# Fitting a nanobody to the strand edge of a Csx3 protein

A protein surface that mixes oily side chains, charged groups and exposed backbone poses an awkward chemical problem. Covering the oily parts is favorable, but every polar group stripped of water along the way needs a new partner. The site explored here, on a CRISPR-associated protein of the Csx3 family, presents all three to a nanobody.

Target sequence: MKEDVLFELEEKEKYTILSFRMEKNLVPSALYNLSPPNVNTRKGLILNGRGPIWLYAFLVHFYHPTPFLAVYDPRVGAVVIASHVPEFRPGDVLDIYLGEG

Starting nanobody: EVQLVESGGGLVQPGGSLTLSCAASGFTFSNGVMAWYRQAPGKKRELVAGITSGGSTDYMDSVKGRFTISRDNAKNSVYLQMNSLRAEDTAVYYCATGLKPTSSSPFRGWFFDLWGQGTLVTVSS

Predicted complex (target, then binder):
């Protein structure tokens, strides 16, 4: 069965970059069978990919139990959504460049 | 094995110059922020220079105009050009990578990912 969303992990010592892409437009029913990869929950997480709002909402909910969670917007940077580390708070924009998306 | 490796340290006379290099091994760090720290004997580690993912730089006051940080993302490397060296610049120099908010000052809010082992710079006549 062909995957609707392709995931790639880039591991750093204290955080992970989870990149995703879609070959074609995604429909909401793709969530029925979506199995996002497991991540090391002791590391922060940056989500990097282009996708519909509801896919991002799903992934943010799925990965909520991480030290910090940010989403990458190529026009803004990596926006912190949630944080349990003293260095970051929600709304912080992290200085990292992951491309034009 | 994931690590940062510094090189280019050595003995130099006051007024001299050195170029420090830092290379990533086992991963690509070109997307994050990079910094040089130093620690002199009996002192706390202090931030010397930082460079953002977009190339903006900042420096501690005592090295402004003398030190230049730069990065080469294609080579997974960051450099510190040190000119007009003084005795107080004697220290072990470490490179580091991590994340920081763009809204914070260049030297605050660092979430450090990885540190190097250090390279010794000695400035003595």
């Amino acid at each position: 069965m062909k995957e609707d969303v392709l995931f790639e992990l880039e591991e750093k010592e204290k955080y992970t970059i989870l990149s995703f892409r879609m070959e074609k437009n995604l429909v909401p029913s793709a969530l029925y069978n979506l199995s996002p990869p497991n991540v090391n929950t002791r590391k922060g997480l940056i989500l990097n990919g282009r996708g519909p709002i509801w896919l991002y909402a799903f992934l943010v909910h799925f990965y909520h139990p991480t030290p910090f969670l940010a989403v990458y917007d190529p026009r803004v940077g990596a926006v912190v959504i949630a944080s349990h580390v003293p260095e970051f708070r929600p709304g912080d924009v992290l200085d990292i460049y992951l491309g034009e998306g | 094995e994931v690590q940062l490796v510094e090189s280019g340290g050595g003995l130099v006379q006051p007024g001299g110059s050195l170029t420090l290099s830092c290379a990533a091994s086992g991963f690509t760090f070109s997307n994050g922020v990079m910094a040089w720290y130093r620690q002199a004997p009996g002192k706390k580690r202090e931030l010397v220079a930082g460079i953002t993912s977009g190339g903006s730089t900042d420096y501690m006051d005592s090295v402004k105009g003398r030190f230049t940080i730069s990065r080469d993302n294609a080579k997974n490397s960051v450099y510190l050009q040190m000119n007009s060296l003084r005795a107080e610049d004697t220290a072990v120099y470490y490179c580091a990578t991590g994340l920081k908010p763009t809204s914070s000052s260049p030297f605050r809010g660092w979430f450090f990912d990885l540190w190097g082992q250090g390279t010794l710079v000695t400035v003595s006549s």

All structures and binding effects here are computed by structure prediction, not measured. Residues are numbered sequentially along each chain, without an antibody numbering scheme. Replacements are always in the nanobody, whose binding loops are CDR1, CDR2 and CDR3. Each variant is built from and compared with the incumbent, the best design so far.

## 1. N31T+K100A+F111L

Q: In CDR1, N31 lies against target I96 and L98 and shares a backbone hydrogen bond with Y97. In CDR3, K100 pairs backbones with target D95, while F111 covers target K14, F68, V85, E87 and F88. What happens when all three change?

A: Predicted affinity decreases, and the starting design stays. The variant has no reliable pose, so lost aromatic packing is only one possible cause.

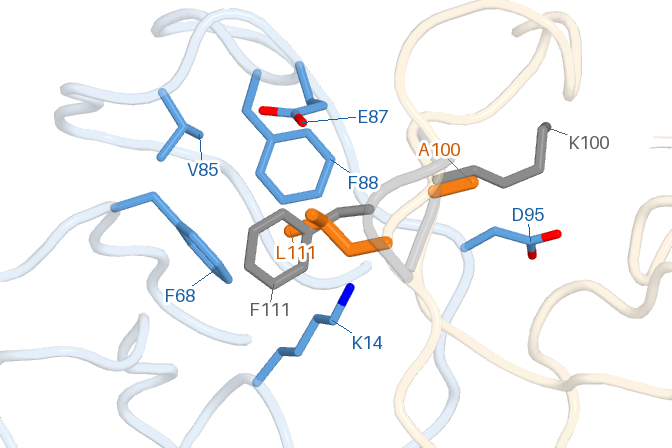
F111L and K100A near target F68, F88 and D95, with old side chains gray, new ones orange and target residues blue. Throughout, dashed lines are the polar contacts of just the one model drawn; the text goes by what most predictions agree on, which may be fewer bonds.

## 2. T52S+S53Y

Q: In CDR2, T52 rests on target D95, while S53 hydrogen-bonds to that aspartate and touches target I96. How does shrinking one and enlarging the other play out?

A: The variant ranks better and becomes the incumbent. S52 only grazes target D95, and Y53 trades the serine's contacts for packing against target Y97. Contact between aromatic rings may repay the lost hydrogen bond, though neither replacement is tested alone.

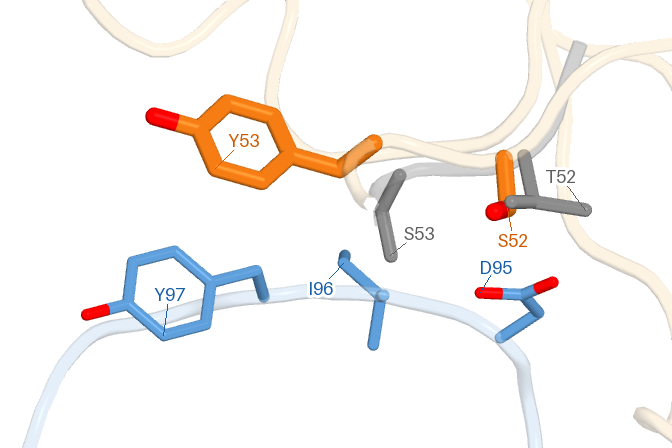
S53Y and T52S beside target D95, I96 and Y97.

## 3. T28E+G109H

Q: T28 makes a backbone hydrogen bond to target K12 in the starting design, and G109 brushes target E87 and F88. What do an acid and a histidine do here?

A: Predicted affinity decreases sharply, with no dependable pose. Histidine may be too bulky for the glycine's place in the loop, but the glutamate could equally be responsible.

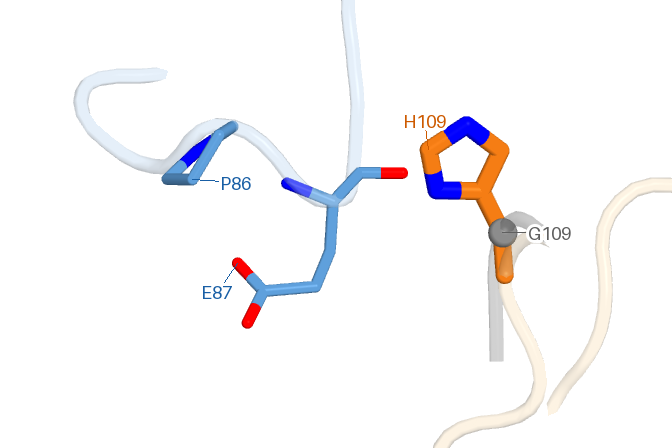
G109H near target P86 and E87.

## 4. D113N+L114N

Q: At the end of CDR3, D113 hydrogen-bonds to the backbone of target E13 and K14 and lies against E13 and Y15. Its neighbor L114 just reaches target E13. Can asparagines stand in?

A: This pair ranks far worse, and its placement is uncertain. Asparagine keeps aspartate's size but drops its charge, hinting that the target backbone favors a carboxylate partner.

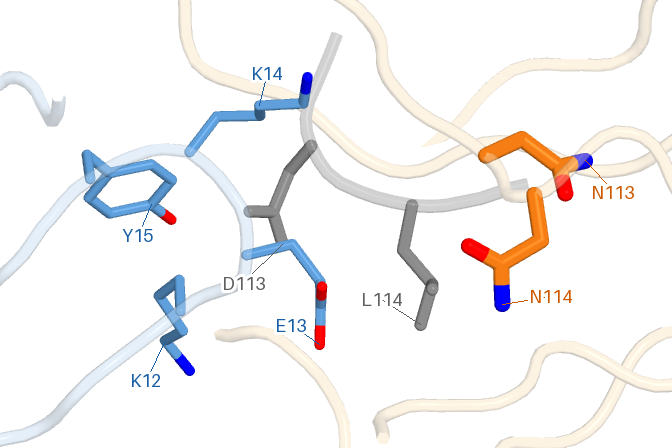
D113N and L114N, overlaid on the incumbent's pose, beside target K12 to Y15.

## 5. F112Q+D113E+L114R

Q: F112 and L114 skim target K14 and E13, respectively, on either side of D113 and its hydrogen bonds. What if the acid lengthens and both neighbors turn polar?

A: A large decrease in predicted affinity follows, leaving no trustworthy contacts to inspect. Keeping the negative charge is not enough in this combination, perhaps because glutamate's extra carbon misplaces it.

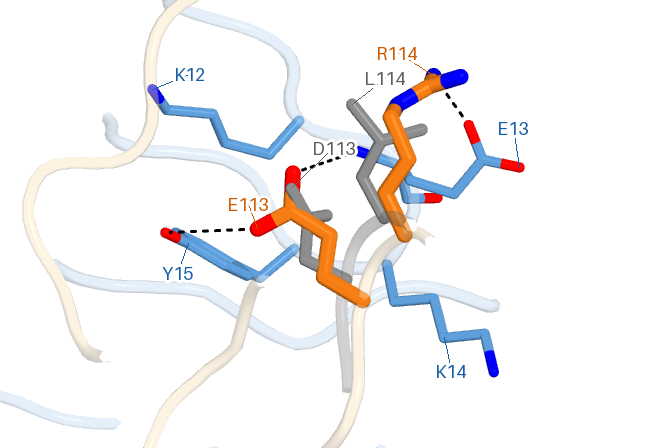
D113E and L114R next to target K12 to Y15.

## 6. W110R+D113R

Q: W110 makes glancing contact with target E87, and D113 holds the backbone around target E13. How do arginines fare near these glutamates?

A: They rank far worse, and the complex is poorly defined. Arginine cannot accept hydrogen bonds as aspartate does, which may outweigh any attraction to nearby acids.

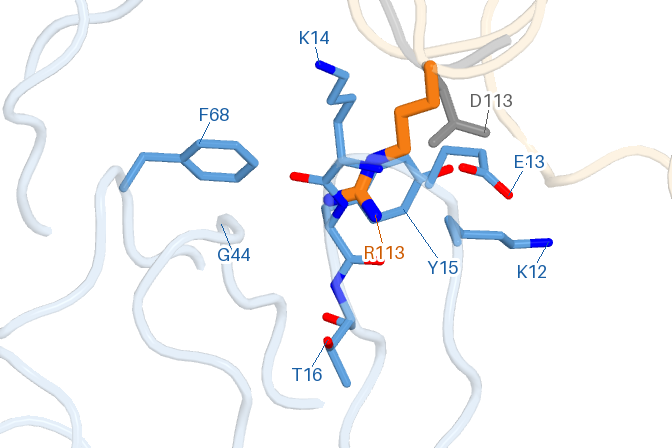
D113R, overlaid on the incumbent's pose, among target K12 to T16, G44 and F68.

## 7. T28Y+L99Y+D113E

Q: In CDR3, L99 nestles among target Y15, F68, F88, L94 and I96. T28 starts out bonded to target K12, and D113 binds the same target loop. What comes of enlarging all three?

A: Predicted affinity decreases steeply, and no clear pose emerges. Tyrosine may crowd the hydrophobic patch, although D113E also appears in the unsuccessful variant 5.

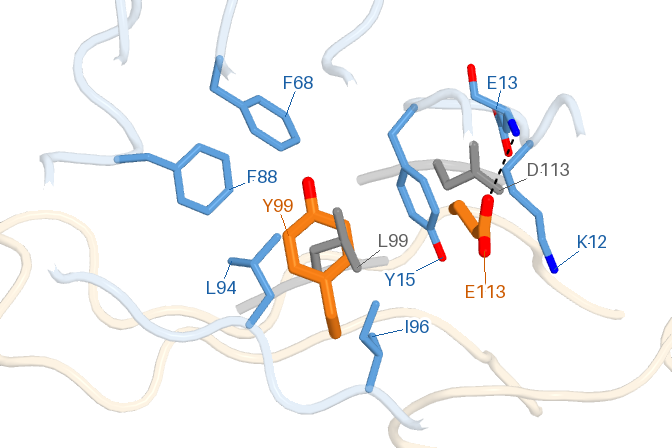
L99Y and D113E with target E13, Y15, F68, F88, L94 and I96.

## 8. K100R+T102S

Q: K100 and T102 pair their backbones with target D95 and V93, respectively, and T102 also leans on target D95. Do two conservative replacements matter?

A: The variant ranks worse. Both backbone bonds survive and R100 gains a salt bridge to target D95, but S102 loses the packing there. Threonine's branched side chain favors extended backbone, so its loss may cost more than the charge pair returns.

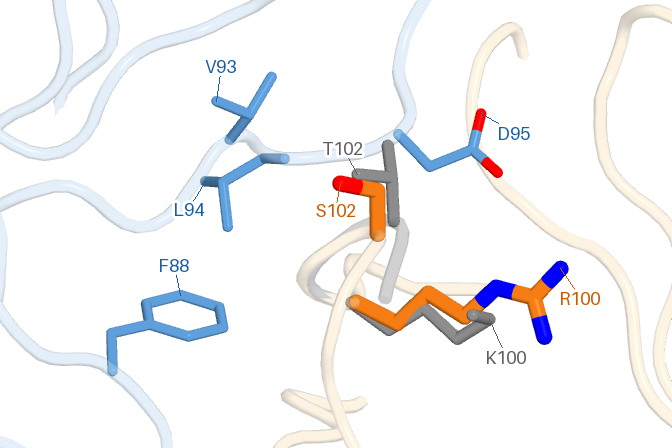
K100R and T102S alongside target F88, V93, L94 and D95.

## 9. F111D+D113Y

Q: F111 covers the patch around target F68 and F88, while D113 bonds to the backbone of target E13 and K14. Suppose aromatic and acid trade places?

A: The result ranks far worse and cannot be placed with confidence. Plausibly, both positions are mismatched: a charge faces oily rings, and a bulky ring faces polar backbone.

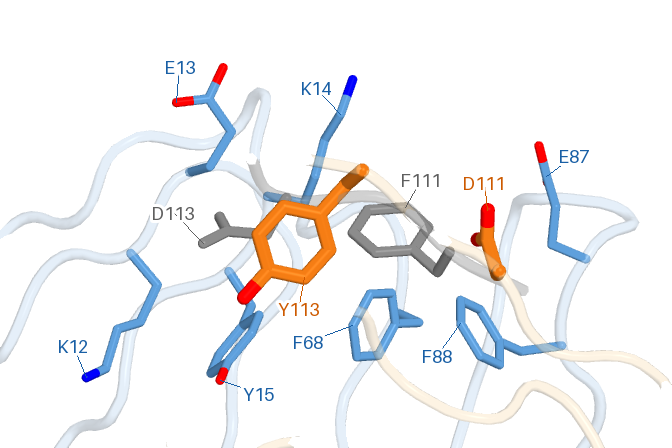
D113Y and F111D near target K12 to Y15, F68 and F88.

## 10. T102K+D113Q

Q: T102 pairs with target V93 and touches D95, and the nanobody's D113 grips the target's E13 loop. What do lysine and glutamine bring?

A: Predicted affinity decreases. K102 keeps the old contacts, adding packing on target V93 and a hydrogen bond to the target V76 backbone. Q113 touches target K12, E13 and Y15 without the aspartate's hydrogen bonds, and F111 loses contact with target V85. The missing bonds seem the likeliest cost.

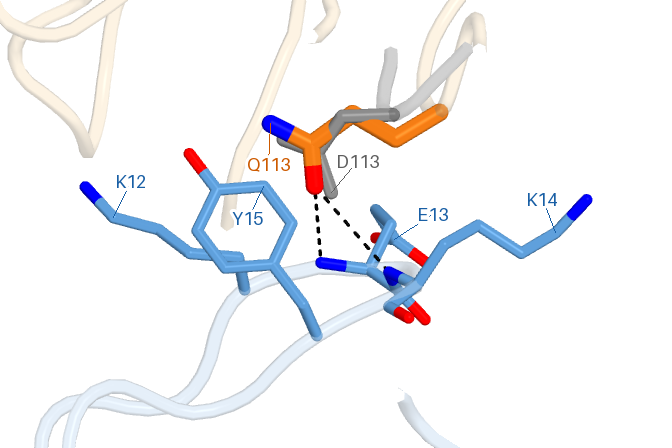
D113Q against target K12 to Y15.

## 11. Y53F+W110Y

Q: Y53 sits against target Y97, and W110 lightly touches target E87. Are these aromatics interchangeable with their relatives?

A: The exchange ranks worse. Both new rings keep those contacts, while nanobody P101 loses its packing on target L94. That might reflect a shift in CDR3, but contacts at the replaced positions offer no explanation.

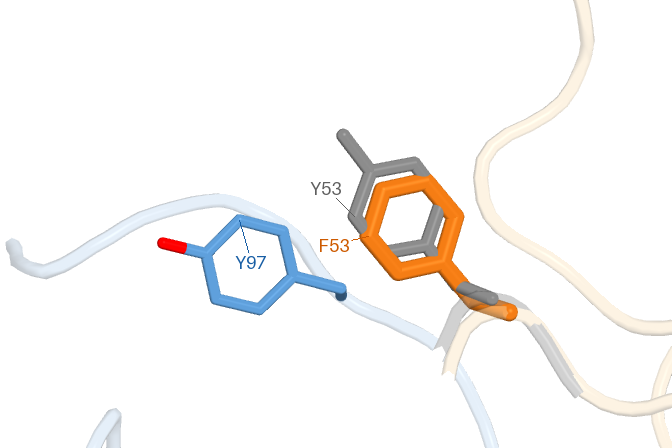
Y53F beside target Y97.

## 12. S52K+Y53N+F112Y

Q: S52 and F112 have marginal contact with target D95 and K14, respectively, while Y53 meets target Y97. What follows when all three become more polar?

A: Predicted affinity decreases greatly, and the pose is unresolved. Removing the ring at 53 is a plausible contributor, inseparable here from the other replacements.

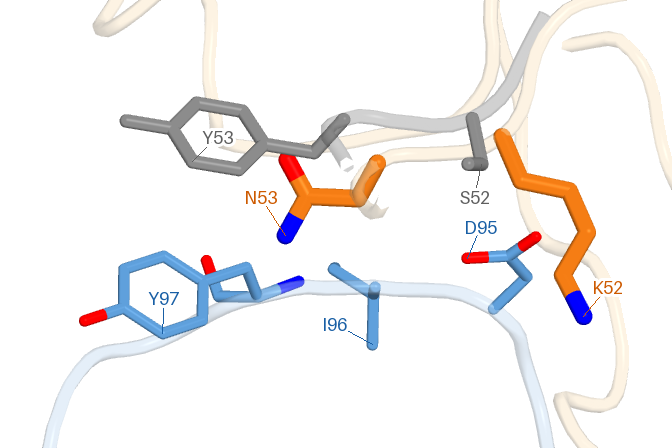
Y53N and S52K, overlaid on the incumbent's pose, near target D95, I96 and Y97.

## 13. Y53W+L99M

Q: Y53 contacts target Y97, and L99 occupies the hydrophobic patch around target F68 and F88. How do a larger ring and an unbranched chain compare?

A: They rank far worse, without a convincing pose. Both remain hydrophobic, which suggests that shape matters at one or both positions.

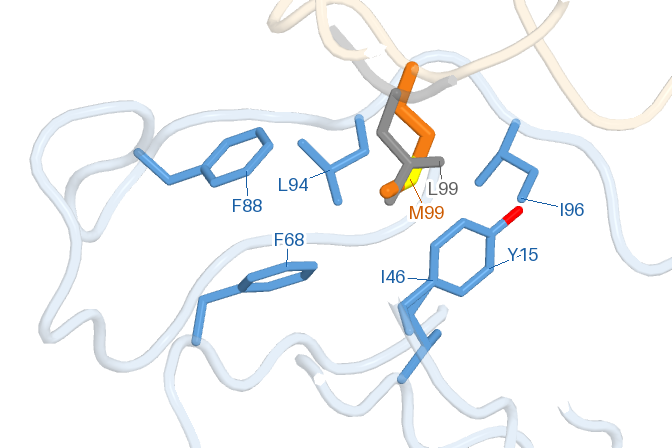
L99M among target Y15, I46, F68, F88, L94 and I96.

## 14. N31T+G32S

Q: N31 touches target I96 and L98 and hydrogen-bonds to the target Y97 backbone through both its own backbone and its side chain. G32 skims target D95 and I96. What do two hydroxyl side chains change?

A: Predicted affinity decreases markedly, and the binding geometry is uncertain. Threonine may fail to reproduce the amide's hydrogen bond, consistent with variant 1, or serine may crowd the loop.

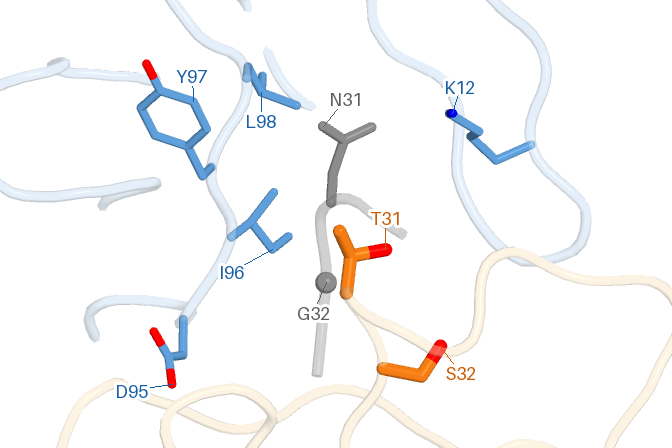
N31T and G32S near target K12 and D95 to L98.

## 15. T102K+G109A+F112I

Q: T102 lies along target V93 and D95. G109 grazes target E87 and F88, and F112 grazes target K14. How does lysine at 102 fare in this company?

A: Predicted affinity increases, and all three replacements join the incumbent. K102 again adds packing on target V93 and a hydrogen bond to the target V76 backbone, while A109 and I112 remain peripheral. The lysine's reach may pay off with D113 intact, although its companions could also help by shaping the loop.

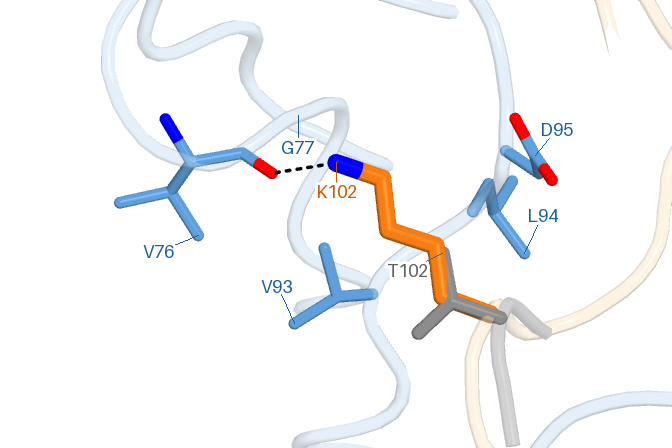
T102K with target V76, G77 and V93 to D95.

## 16. V33I+F107S

Q: V33 in CDR1 rests against target D95, whereas F107 in CDR3 has no consistent target contact. What happens if the first grows and the second shrinks?

A: This variant ranks better and takes over as incumbent. I33 still meets target D95 and S107 still lacks a steady partner, so the contacts do not explain the gain.

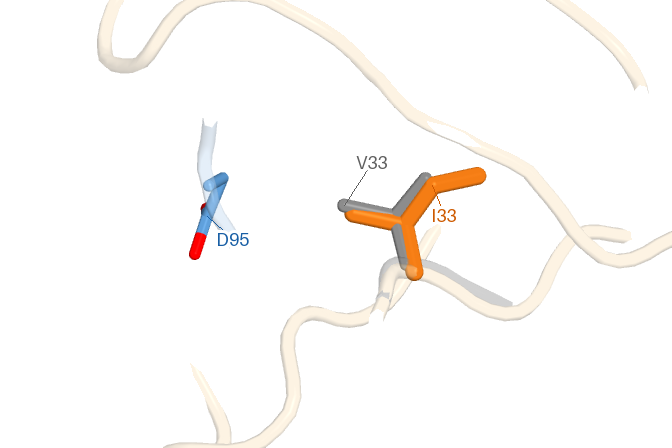
V33I beside target D95.

## 17. S52P+F111L

Q: S52 hardly reaches target D95, and F111 now covers target K14, F68, E87 and F88. What is the effect of proline and leucine?

A: Predicted affinity decreases sharply, although both keep the same partners. Leucine may fill the space less well than a flat ring, or proline may strain CDR2. The contacts cannot distinguish these possibilities.

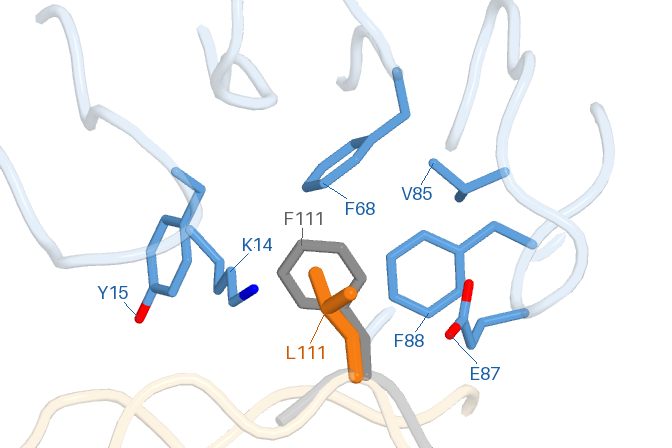
F111L among target K14, F68, E87 and F88.

## 18. R108W+A109H+F111Q

Q: R108 forms a salt bridge with target D92 and a hydrogen bond to the target E87 backbone, close to the like-charged target R89. A109 brushes target E87, and F111 covers the target's F68 patch. What does replacing this trio do?

A: It ranks far worse. W108 finds no steady partner, H109 still only brushes target E87, and Q111 retains just target K14 and F88. Elsewhere, L99 loses target F88 and K100 loses a salt bridge to target D95. Removing polar and aromatic contacts together probably loosens much of CDR3.

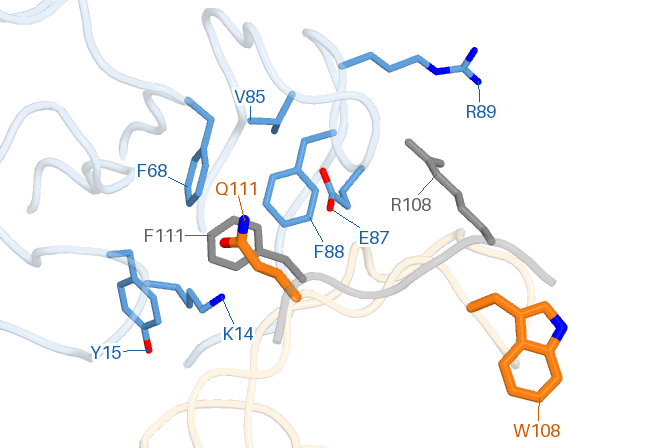
F111Q and R108W near target K14, F68, E87, F88 and R89.

## What this target wants

The best design is variant 16, which carries V33I+T52S+S53Y+T102K+F107S+G109A+F112I. It ranks far better than the start and has a confidently predicted interface.

Final nanobody: EVQLVESGGGLVQPGGSLTLSCAASGFTFSNGIMAWYRQAPGKKRELVAGISYGGSTDYMDSVKGRFTISRDNAKNSVYLQMNSLRAEDTAVYYCATGLKPKSSSPSRAWFIDLWGQGTLVTVSS

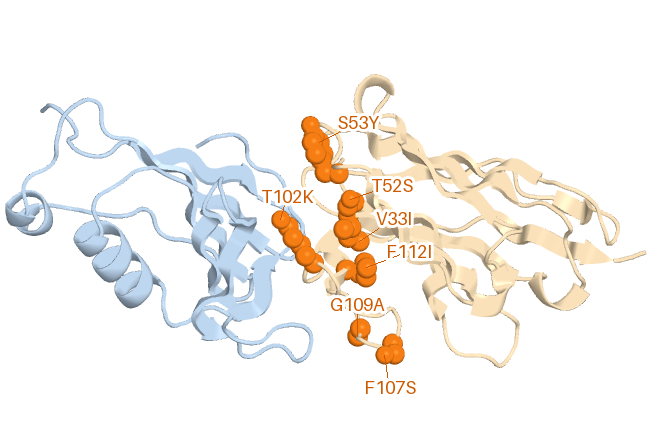
The final complex, with the target pale blue, the nanobody pale orange and side chains that differ from the start as orange spheres.

The predictions favor an interface carried by CDR3. A branched leucine at 99 and a phenylalanine at 111 cover the patch around target F68 and F88, with P101 packing alongside. Nanobody positions 100 and 102 pair with the target's exposed backbone, and lysines there also reach target D95 and V76. A short acid at 113 suits the backbone of target E13 and K14, while arginine at 108 complements target D92.

Around that core, the predictions favor an amide at 31 for the target Y97 backbone, tyrosine at 53 against the same residue, a small side chain at 52 and a branched hydrophobic one at 33.

They disfavor disturbing the nanobody's N31, L99, F111 or D113: every variant that does so ranks worse, even when the replacement is conservative. Because replacements always come in groups, these individual preferences remain inferences. The broader pattern is that predicted affinity increases when those anchors stay and the positions around them are tuned.